The starting design is a 119-residue nanobody that sits against the N-terminal tail and neighboring helices of its target, a bacterial addiction module antidote protein of the HigA family.

Target sequence: MNNPAHAGELVSEWLDGLKEEGQAITITELAERIQVTRPLLSRIINGKAPVTADVALRLHDALGISADLLMRVQSKYSLWMESQKQRPQIQPFFVNC

Starting binder: EVQLVESGGGVVQPGGSLRLSCAASGFPHNQYRAYWYRQAAGIERELIASIKINGDTYYVDSVKGRFTISRDNSENTMYLQMNSLRAEDTGLYYCAALQFTQVDYTLYWGQGTLVTVSS

Folding the sequences together gives this model.
């Protein structure tokens, strides 16, 4: 998938879904519950910092979001972003058989 | 459930303009991350533009400054305004939309609309 979503978009959509069900949680409340700074959580949600495995587990514990899904979404984003940079040439060990 | 229908393709002269539409239905929400792709004959489908839920846009270099992606949430429709069209812009244009689920995320595709830029 080209130009994939940052995992922070999933977190944002999850919070919007909770708000629609009458269970709104602010970024401040969430940051406090998962024991991270509000600026860090805000950067994650806005796609300015990656969702790490540590944060993914904290979000799972607090919200029930799949940590595996968060990591899969973040990994696809990180790989695509890196692929858009200038990359070294790497020789493969094996030829197609 | 989810359906995307492109329209607005046609034949246009080089330097001309065309506006593509993508009507979406079956989404549980009014907003979604969306994309335009194109496919020329014999070539893999390529991303050309995207729009985030928050409205931020992305364009590949070959269309930057000429194409504009936009969305009208009240009509559940996204658009691609194509200006200064060139022969190399000829192809089948697809819209796509991303939906998150509880356990995965899925990219939905339209059927495509043909754009021909002929001198």
């Amino acid at each position: 998938m080209n130009n994939p979503a940052h995992a922070g978009e999933l977190v944002s959509e999850w919070l919007d879904g909770l708000k629609e069900e009458g269970q709104a949680i602010t970024i401040t409340e969430l940051a406090e519950r998962i024991q991270v700074t509000r600026p860090l959580l805000s950067r994650i949600i806005n796609g300015k910092a990656p969702v790490t495995a540590d944060v993914a587990l904290r979000l799972h514990d607090a919200l029930g979001i799949s940590a595996d899904l968060l990591m899969r979404v973040q990994s696809k984003y990180s790989l695509w972003m890196e692929s858009q940079k200038q990359r070294p040439q790497i020789q493969p060990f094996f030829v197609n058989c | 459930e989810v359906q995307l229908v492109e329209s607005g393709g046609g034949v246009v002269q080089p330097g001309g303009s065309l506006r593509l539409s993508c009507a979406a239905s079956g989404f549980p929400h009014n907003q979604y991350r969306a994309y335009w792709y194109r496919q020329a004959a014999g070539i893999e489908r390529e991303l050309i533009a995207s729009i985030k839920i928050n409205g931020d846009t992305y364009y590949v270099d070959s269309v930057k400054g000429r194409f504009t992606i936009s969305r009208d949430n009240s009509e559940n429709t996204m658009y691609l305004q194509m200006n200064s069209l060139r022969a190399e812009d000829t192809g089948l244009y697809y819209c796509a939309a991303l939906q998150f689920t509880q356990v995965d995320y899925t990219l939905y595709w339209g059927q495509g609309t043909l754009v021909t830029v002929s001198s």

All structures and outcomes here are computed predictions, not laboratory measurements. Numbering runs sequentially along each chain rather than following an antibody scheme.

Binder residues R33, Y35 and S50 hydrogen-bond to target N3, and R33 also forms a salt bridge with target E9. In the binder's CDR3, F100 lies against target L10, E13 and V73, D104 pairs with target R72, and L98, Y105 and L107 gather around target M1. This is the initial working design, the standard of comparison until a variant surpasses it. Every swap is in the binder.

K52E reverses the charge of a CDR2 lysine that grazes target E9. The variant is predicted to bind worse and is set aside. It has no reliable pose from which to read contacts, but repulsion between the new glutamate and target E9 is a plausible cause.

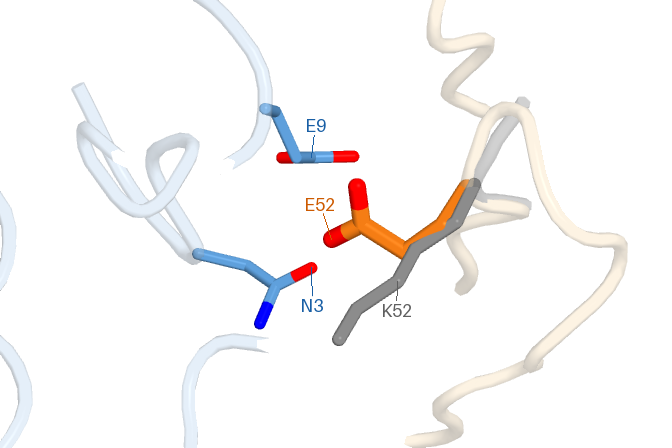
K52E near target N3 and E9, overlaid on the earlier pose, with the old side chain gray, the new one orange and target residues blue. These views use one predicted model apiece and draw its polar contacts as dashes; the text counts only contacts that most of the models share.

Q31R replaces a CDR1 glutamine that has no lasting contact with the target. The swap leaves the binder's predicted hold far tighter and enters the working design. The arginine lies along target E13 and D16 and forms salt bridges with target E13 and E20. Its length and positive charge appear well suited to this acidic helix face.

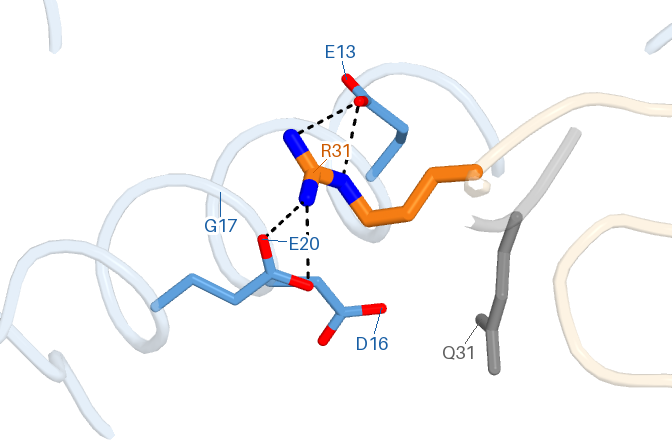
Q31R with target E13, D16, G17 and E20, the old binder overlaid on the new pose.

R33L/Y105F alters the arginine that bonds to target N3 and E9 and the tyrosine resting on target V73 and K76. Predicted binding goes down sharply, and neither swap is kept. The binder can no longer be placed with confidence. Leucine cannot supply arginine's hydrogen bonds or charge, although the missing tyrosine hydroxyl may also matter.

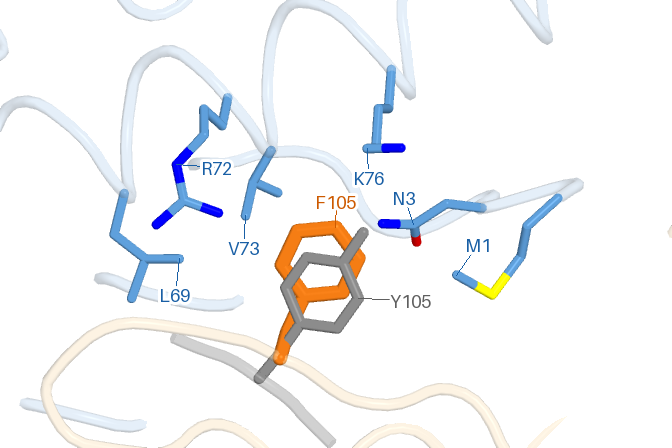
Y105F among target M1, R72, V73 and K76.

K52S/Y58D shortens two CDR2 side chains, which lean on target E9 and N3 respectively. The pair is expected to leave affinity about the same and is not adopted. S52 only brushes target E9, D58 finds no steady partner, and binder R31 trades its salt bridge to target E13 for one to D16. Neither original side chain seems essential.

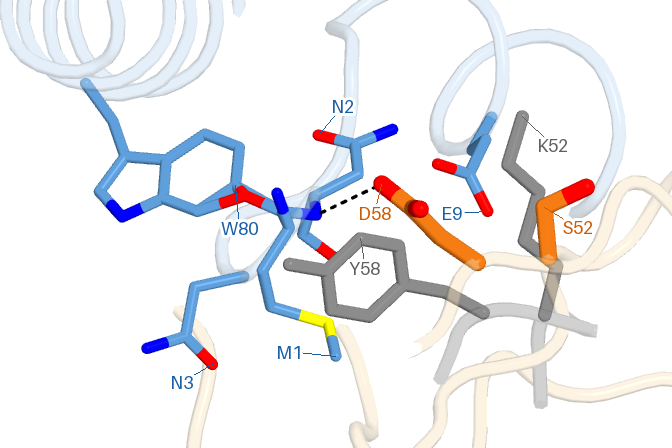
K52S/Y58D with target N2, N3, E9 and W80.

I53S trims a CDR2 isoleucine that rests against target E9 and E13 and hydrogen-bonds to E9 through its backbone. The change seems to hurt predicted binding, so the working design stands. The serine merely skims target E13, and binder R31 loses its salt bridge to that residue. Reduced packing probably leaves the binder less well seated on the helix.

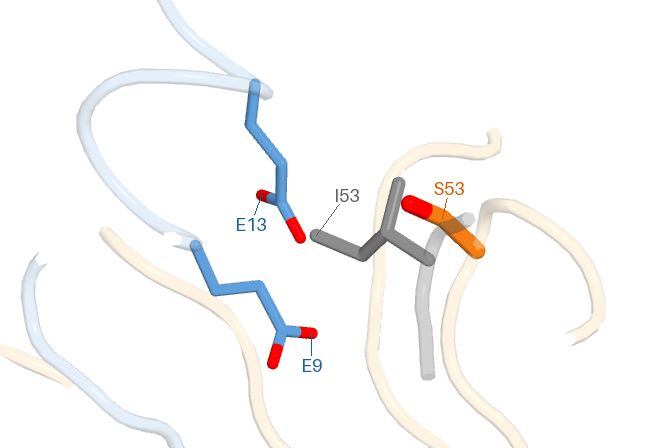
I53S beside target E9 and E13.

D104W puts a large aromatic group in place of the CDR3 aspartate paired with target R72. The variant is predicted to bind far worse and is dropped. Tryptophan still lies against target R72, but the salt bridge is gone, suggesting that surface contact is a poor substitute for complementary charge here.

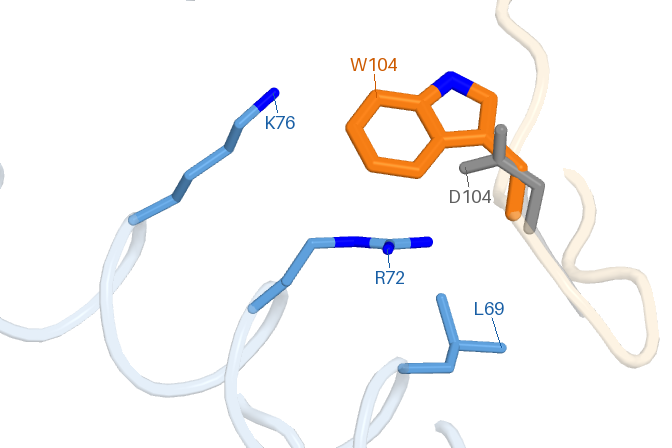
D104W with target L69, R72 and K76.

F100W enlarges the CDR3 ring lodged among target E9, L10, E13 and V73. It leaves the modelled hold far looser, and phenylalanine stays. Tryptophan reaches target A5 and hydrogen-bonds to target E13, but loses target V73, while binder I53 stops packing against target E9. The larger ring may fit awkwardly between the helices despite its added bond.

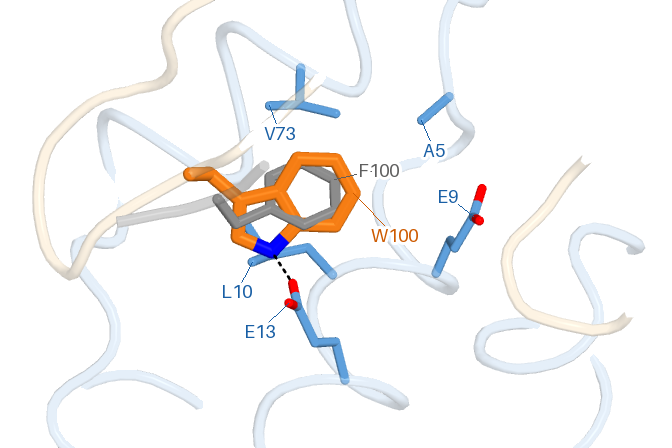
F100W among target A5, E9, L10, E13 and V73.

I53S/Q102R changes the isoleucine on target E9 and E13 together with a CDR3 glutamine touching target W14. Predicted binding goes up, and both swaps join the working design. S53 hydrogen-bonds to target E13. R102 retains target W14, bonds to the backbone of target G64, and makes a backbone-to-backbone hydrogen bond with target S66. Because I53S alone is unfavorable, the gain probably comes from Q102R and its attachment to this target loop.

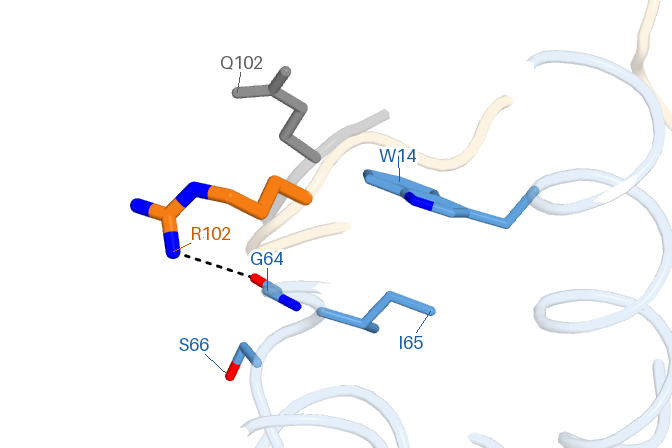
Q102R with target W14, G64, I65 and S66.

V103D/L107E introduces two acids into CDR3, where the valine touches target S66 and the leucine touches target M1. The pair is expected to lower affinity and is discarded. D103 keeps a backbone hydrogen bond to target R72 but loses target S66, and binder R102 loses target W14. These losses, or the cost of partly burying charge, may outweigh a new salt bridge from E107 to target K76.

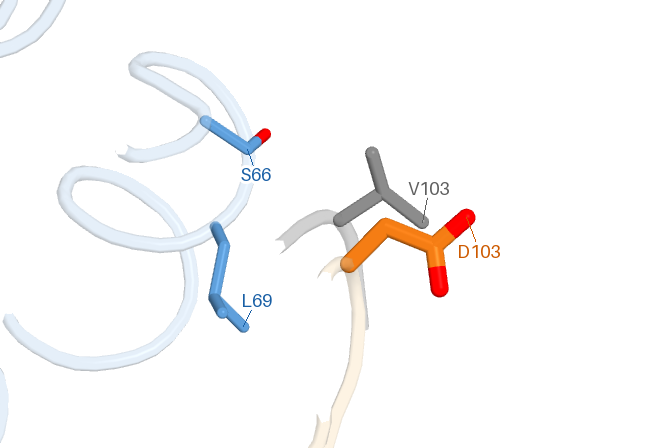
V103D beside target S66 and L69.

Y32F/Y35P replaces two CDR1 tyrosines, the first just reaching target E13 and the second lying against target N3 and bonding to its backbone. The change seems to hurt predicted binding greatly and is not retained. No dependable pose emerges. Proline removes the bonding side chain and may distort the binder's strand, but its effect cannot be separated from that of Y32F.

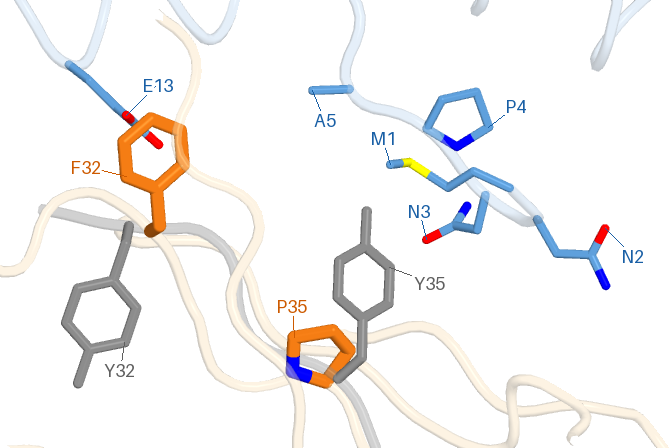
Y32F/Y35P overlaid on the earlier pose, near target N3, P4 and E13.

R31T/T101L exchanges the arginine now contacting target D16, G17 and E20, along with a CDR3 threonine at the fringe of target W14 and L69. The variant is predicted to bind far worse, and the working design is unchanged. The pose is uncertain. Losing arginine beside the acidic helix is a likely cause, given the Q31R result, though the bulkier leucine could contribute.

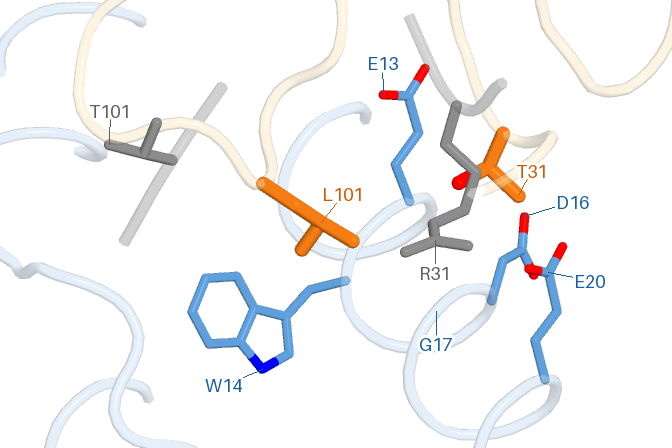
R31T/T101L with target E13, W14, D16, G17 and E20.

S50T/K52T places threonines in CDR2, where serine hydrogen-bonds to target N3 and lysine rests on target E9. The swaps leave the predicted hold tighter, and both are carried forward. T50 keeps the hydrogen bond and adds packing against target N3, while T52 hardly reaches target E9. Binder R33 gains a bond to the backbone of target P4, binder H29 meets target E13, and binder R31 moves its salt bridge from target E20 to D16. A closer fit around the tail may explain the gain, though neither swap is tested alone.

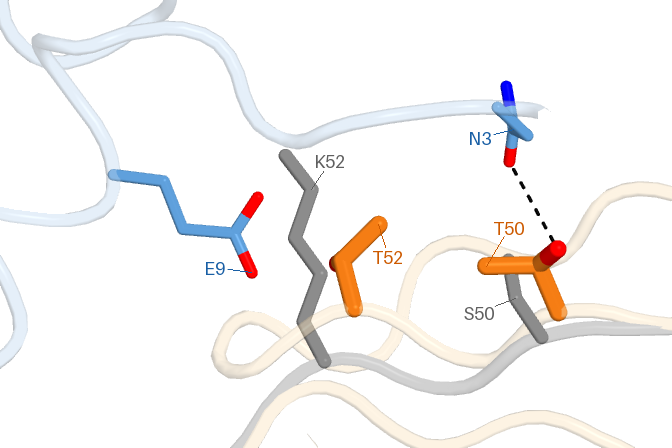
S50T/K52T beside target N3 and E9.

Y58T/R102K changes the tyrosine on target N3 and the arginine contacting target W14, G64 and S66. Predicted binding stays roughly level, and the working design remains as it is. T58 hydrogen-bonds to target N3. K102 loses target G64 but preserves the contact with target W14 and the backbone bond to target S66, which may be the more important interactions.

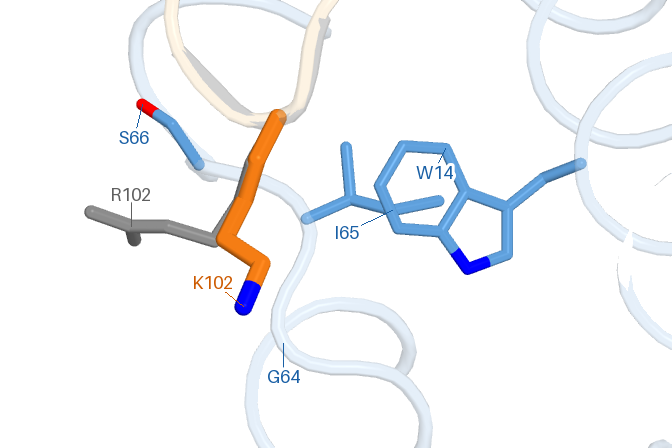
R102K with target W14, G64, I65 and S66.

Y35L/T52H replaces the tyrosine bonded to the backbone of target N3 and the threonine at the edge of target E9. The pair is expected to lower affinity greatly and is rejected. No trustworthy pose is available. Leucine, like proline, cannot reproduce the tyrosine's hydrogen bond, which points again to position 35 without clearing the histidine.

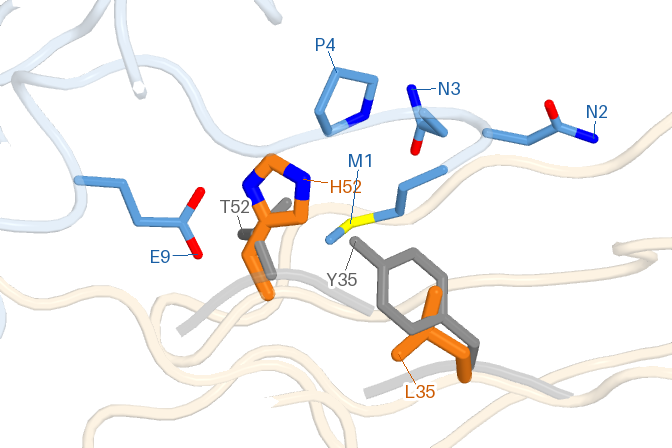
Y35L/T52H overlaid on the earlier pose, near target N2, N3, P4 and E9.

N54D/R102T alters a CDR2 asparagine lightly touching target S12 and the arginine spanning target W14, G64 and S66. The change seems to hurt predicted binding and is left behind. D54 has no stable contact, while T102 makes only glancing ones and loses the backbone bond to target S66. Threonine may lack the reach of arginine or lysine, and another acid near the acidic helix may add a penalty.

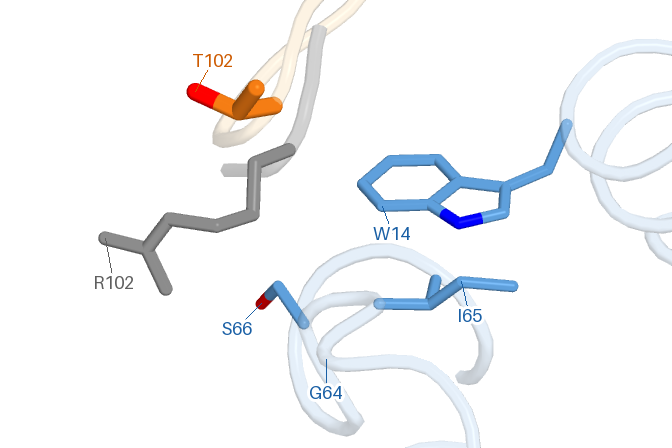
R102T with target W14, G64, I65 and S66.

Y35R substitutes a flexible, charged side chain for the tyrosine on target N3. The variant is predicted to bind far worse, so tyrosine stays. R35 still bonds to the backbone of target N3 and adds a salt bridge to target E9, but the pose shifts and binder R33 loses its bonds to target N3. The two arginines may be competing for the same partners.

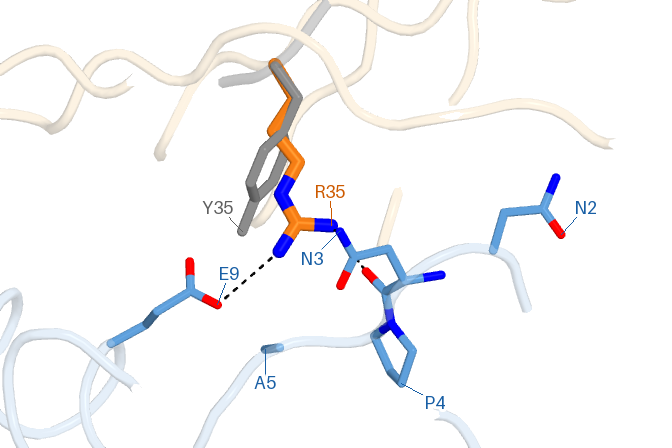
Y35R with target N3, P4, A5 and E9, the old binder overlaid on the new pose.

F100M exchanges the ring now resting on target L10 for a flexible hydrophobic chain. It leaves the computed hold looser and is not kept. Methionine still touches target L10, but binder V103 loses its backbone bond to target R72. Together with F100W, this suggests that the particular size and shape of phenylalanine help to seat CDR3.

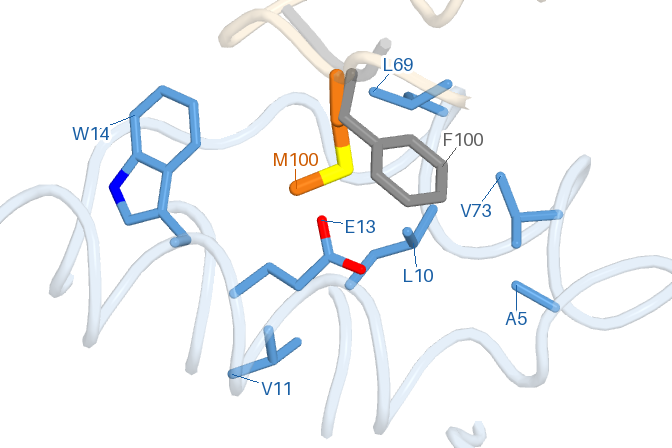
F100M among target L10, E13, W14, L69 and V73.

S53R/D104E lengthens the serine now hydrogen-bonded to target E9 and the aspartate paired with target R72. Predicted binding goes down, and both swaps are set aside. Yet R53 adds salt bridges to target E13 and D16 and a hydrogen bond to target S12, while E104 still pairs with target R72. The contacts do not explain this result.

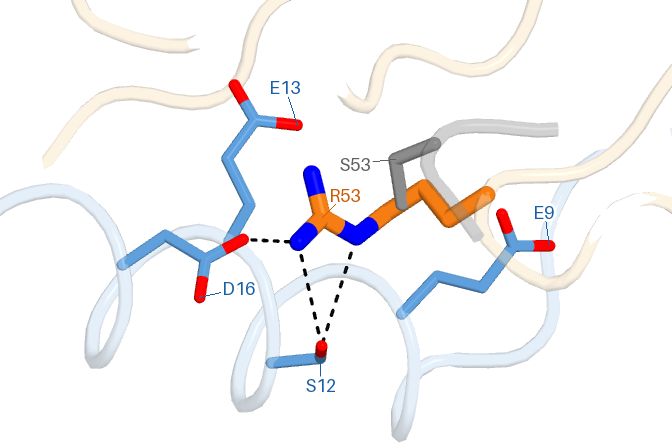
S53R with target E9, S12, E13 and D16.

The best design overall carries Q31R/S50T/K52T/I53S/Q102R. It is predicted to bind far better than the starting design, with moderate confidence in the modelled interface.

Final binder: EVQLVESGGGVVQPGGSLRLSCAASGFPHNRYRAYWYRQAAGIERELIATITSNGDTYYVDSVKGRFTISRDNSENTMYLQMNSLRAEDTGLYYCAALQFTRVDYTLYWGQGTLVTVSS

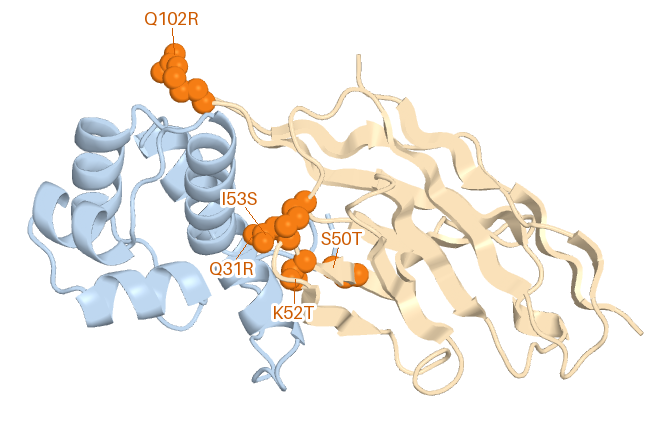
The whole final complex, with the target pale blue, the binder pale orange and side chains that differ from the start shown as orange spheres.

The predictions favor a binder that surrounds target N3 with hydrogen bonds from arginine at 33, tyrosine at 35 and a small hydroxyl side chain at 50, with threonines at 50 and 52 the best combination tried. Along the target's acidic helix, they favor arginine at binder position 31. In CDR3 they favor phenylalanine at 100 against target L10, a long basic side chain at 102 beside target W14 and S66, and aspartate at 104 opposite target R72. Binder position 58 appears tolerant.

They disfavor replacing binder Y35, making F100 larger or more flexible, trading the charge of D104 for bulk, and placing an acid at 52 or at 103 and 107 together. Extra hydrogen bonds and salt bridges are no assurance of better predicted binding, particularly when they come at the expense of a neighbor's contacts.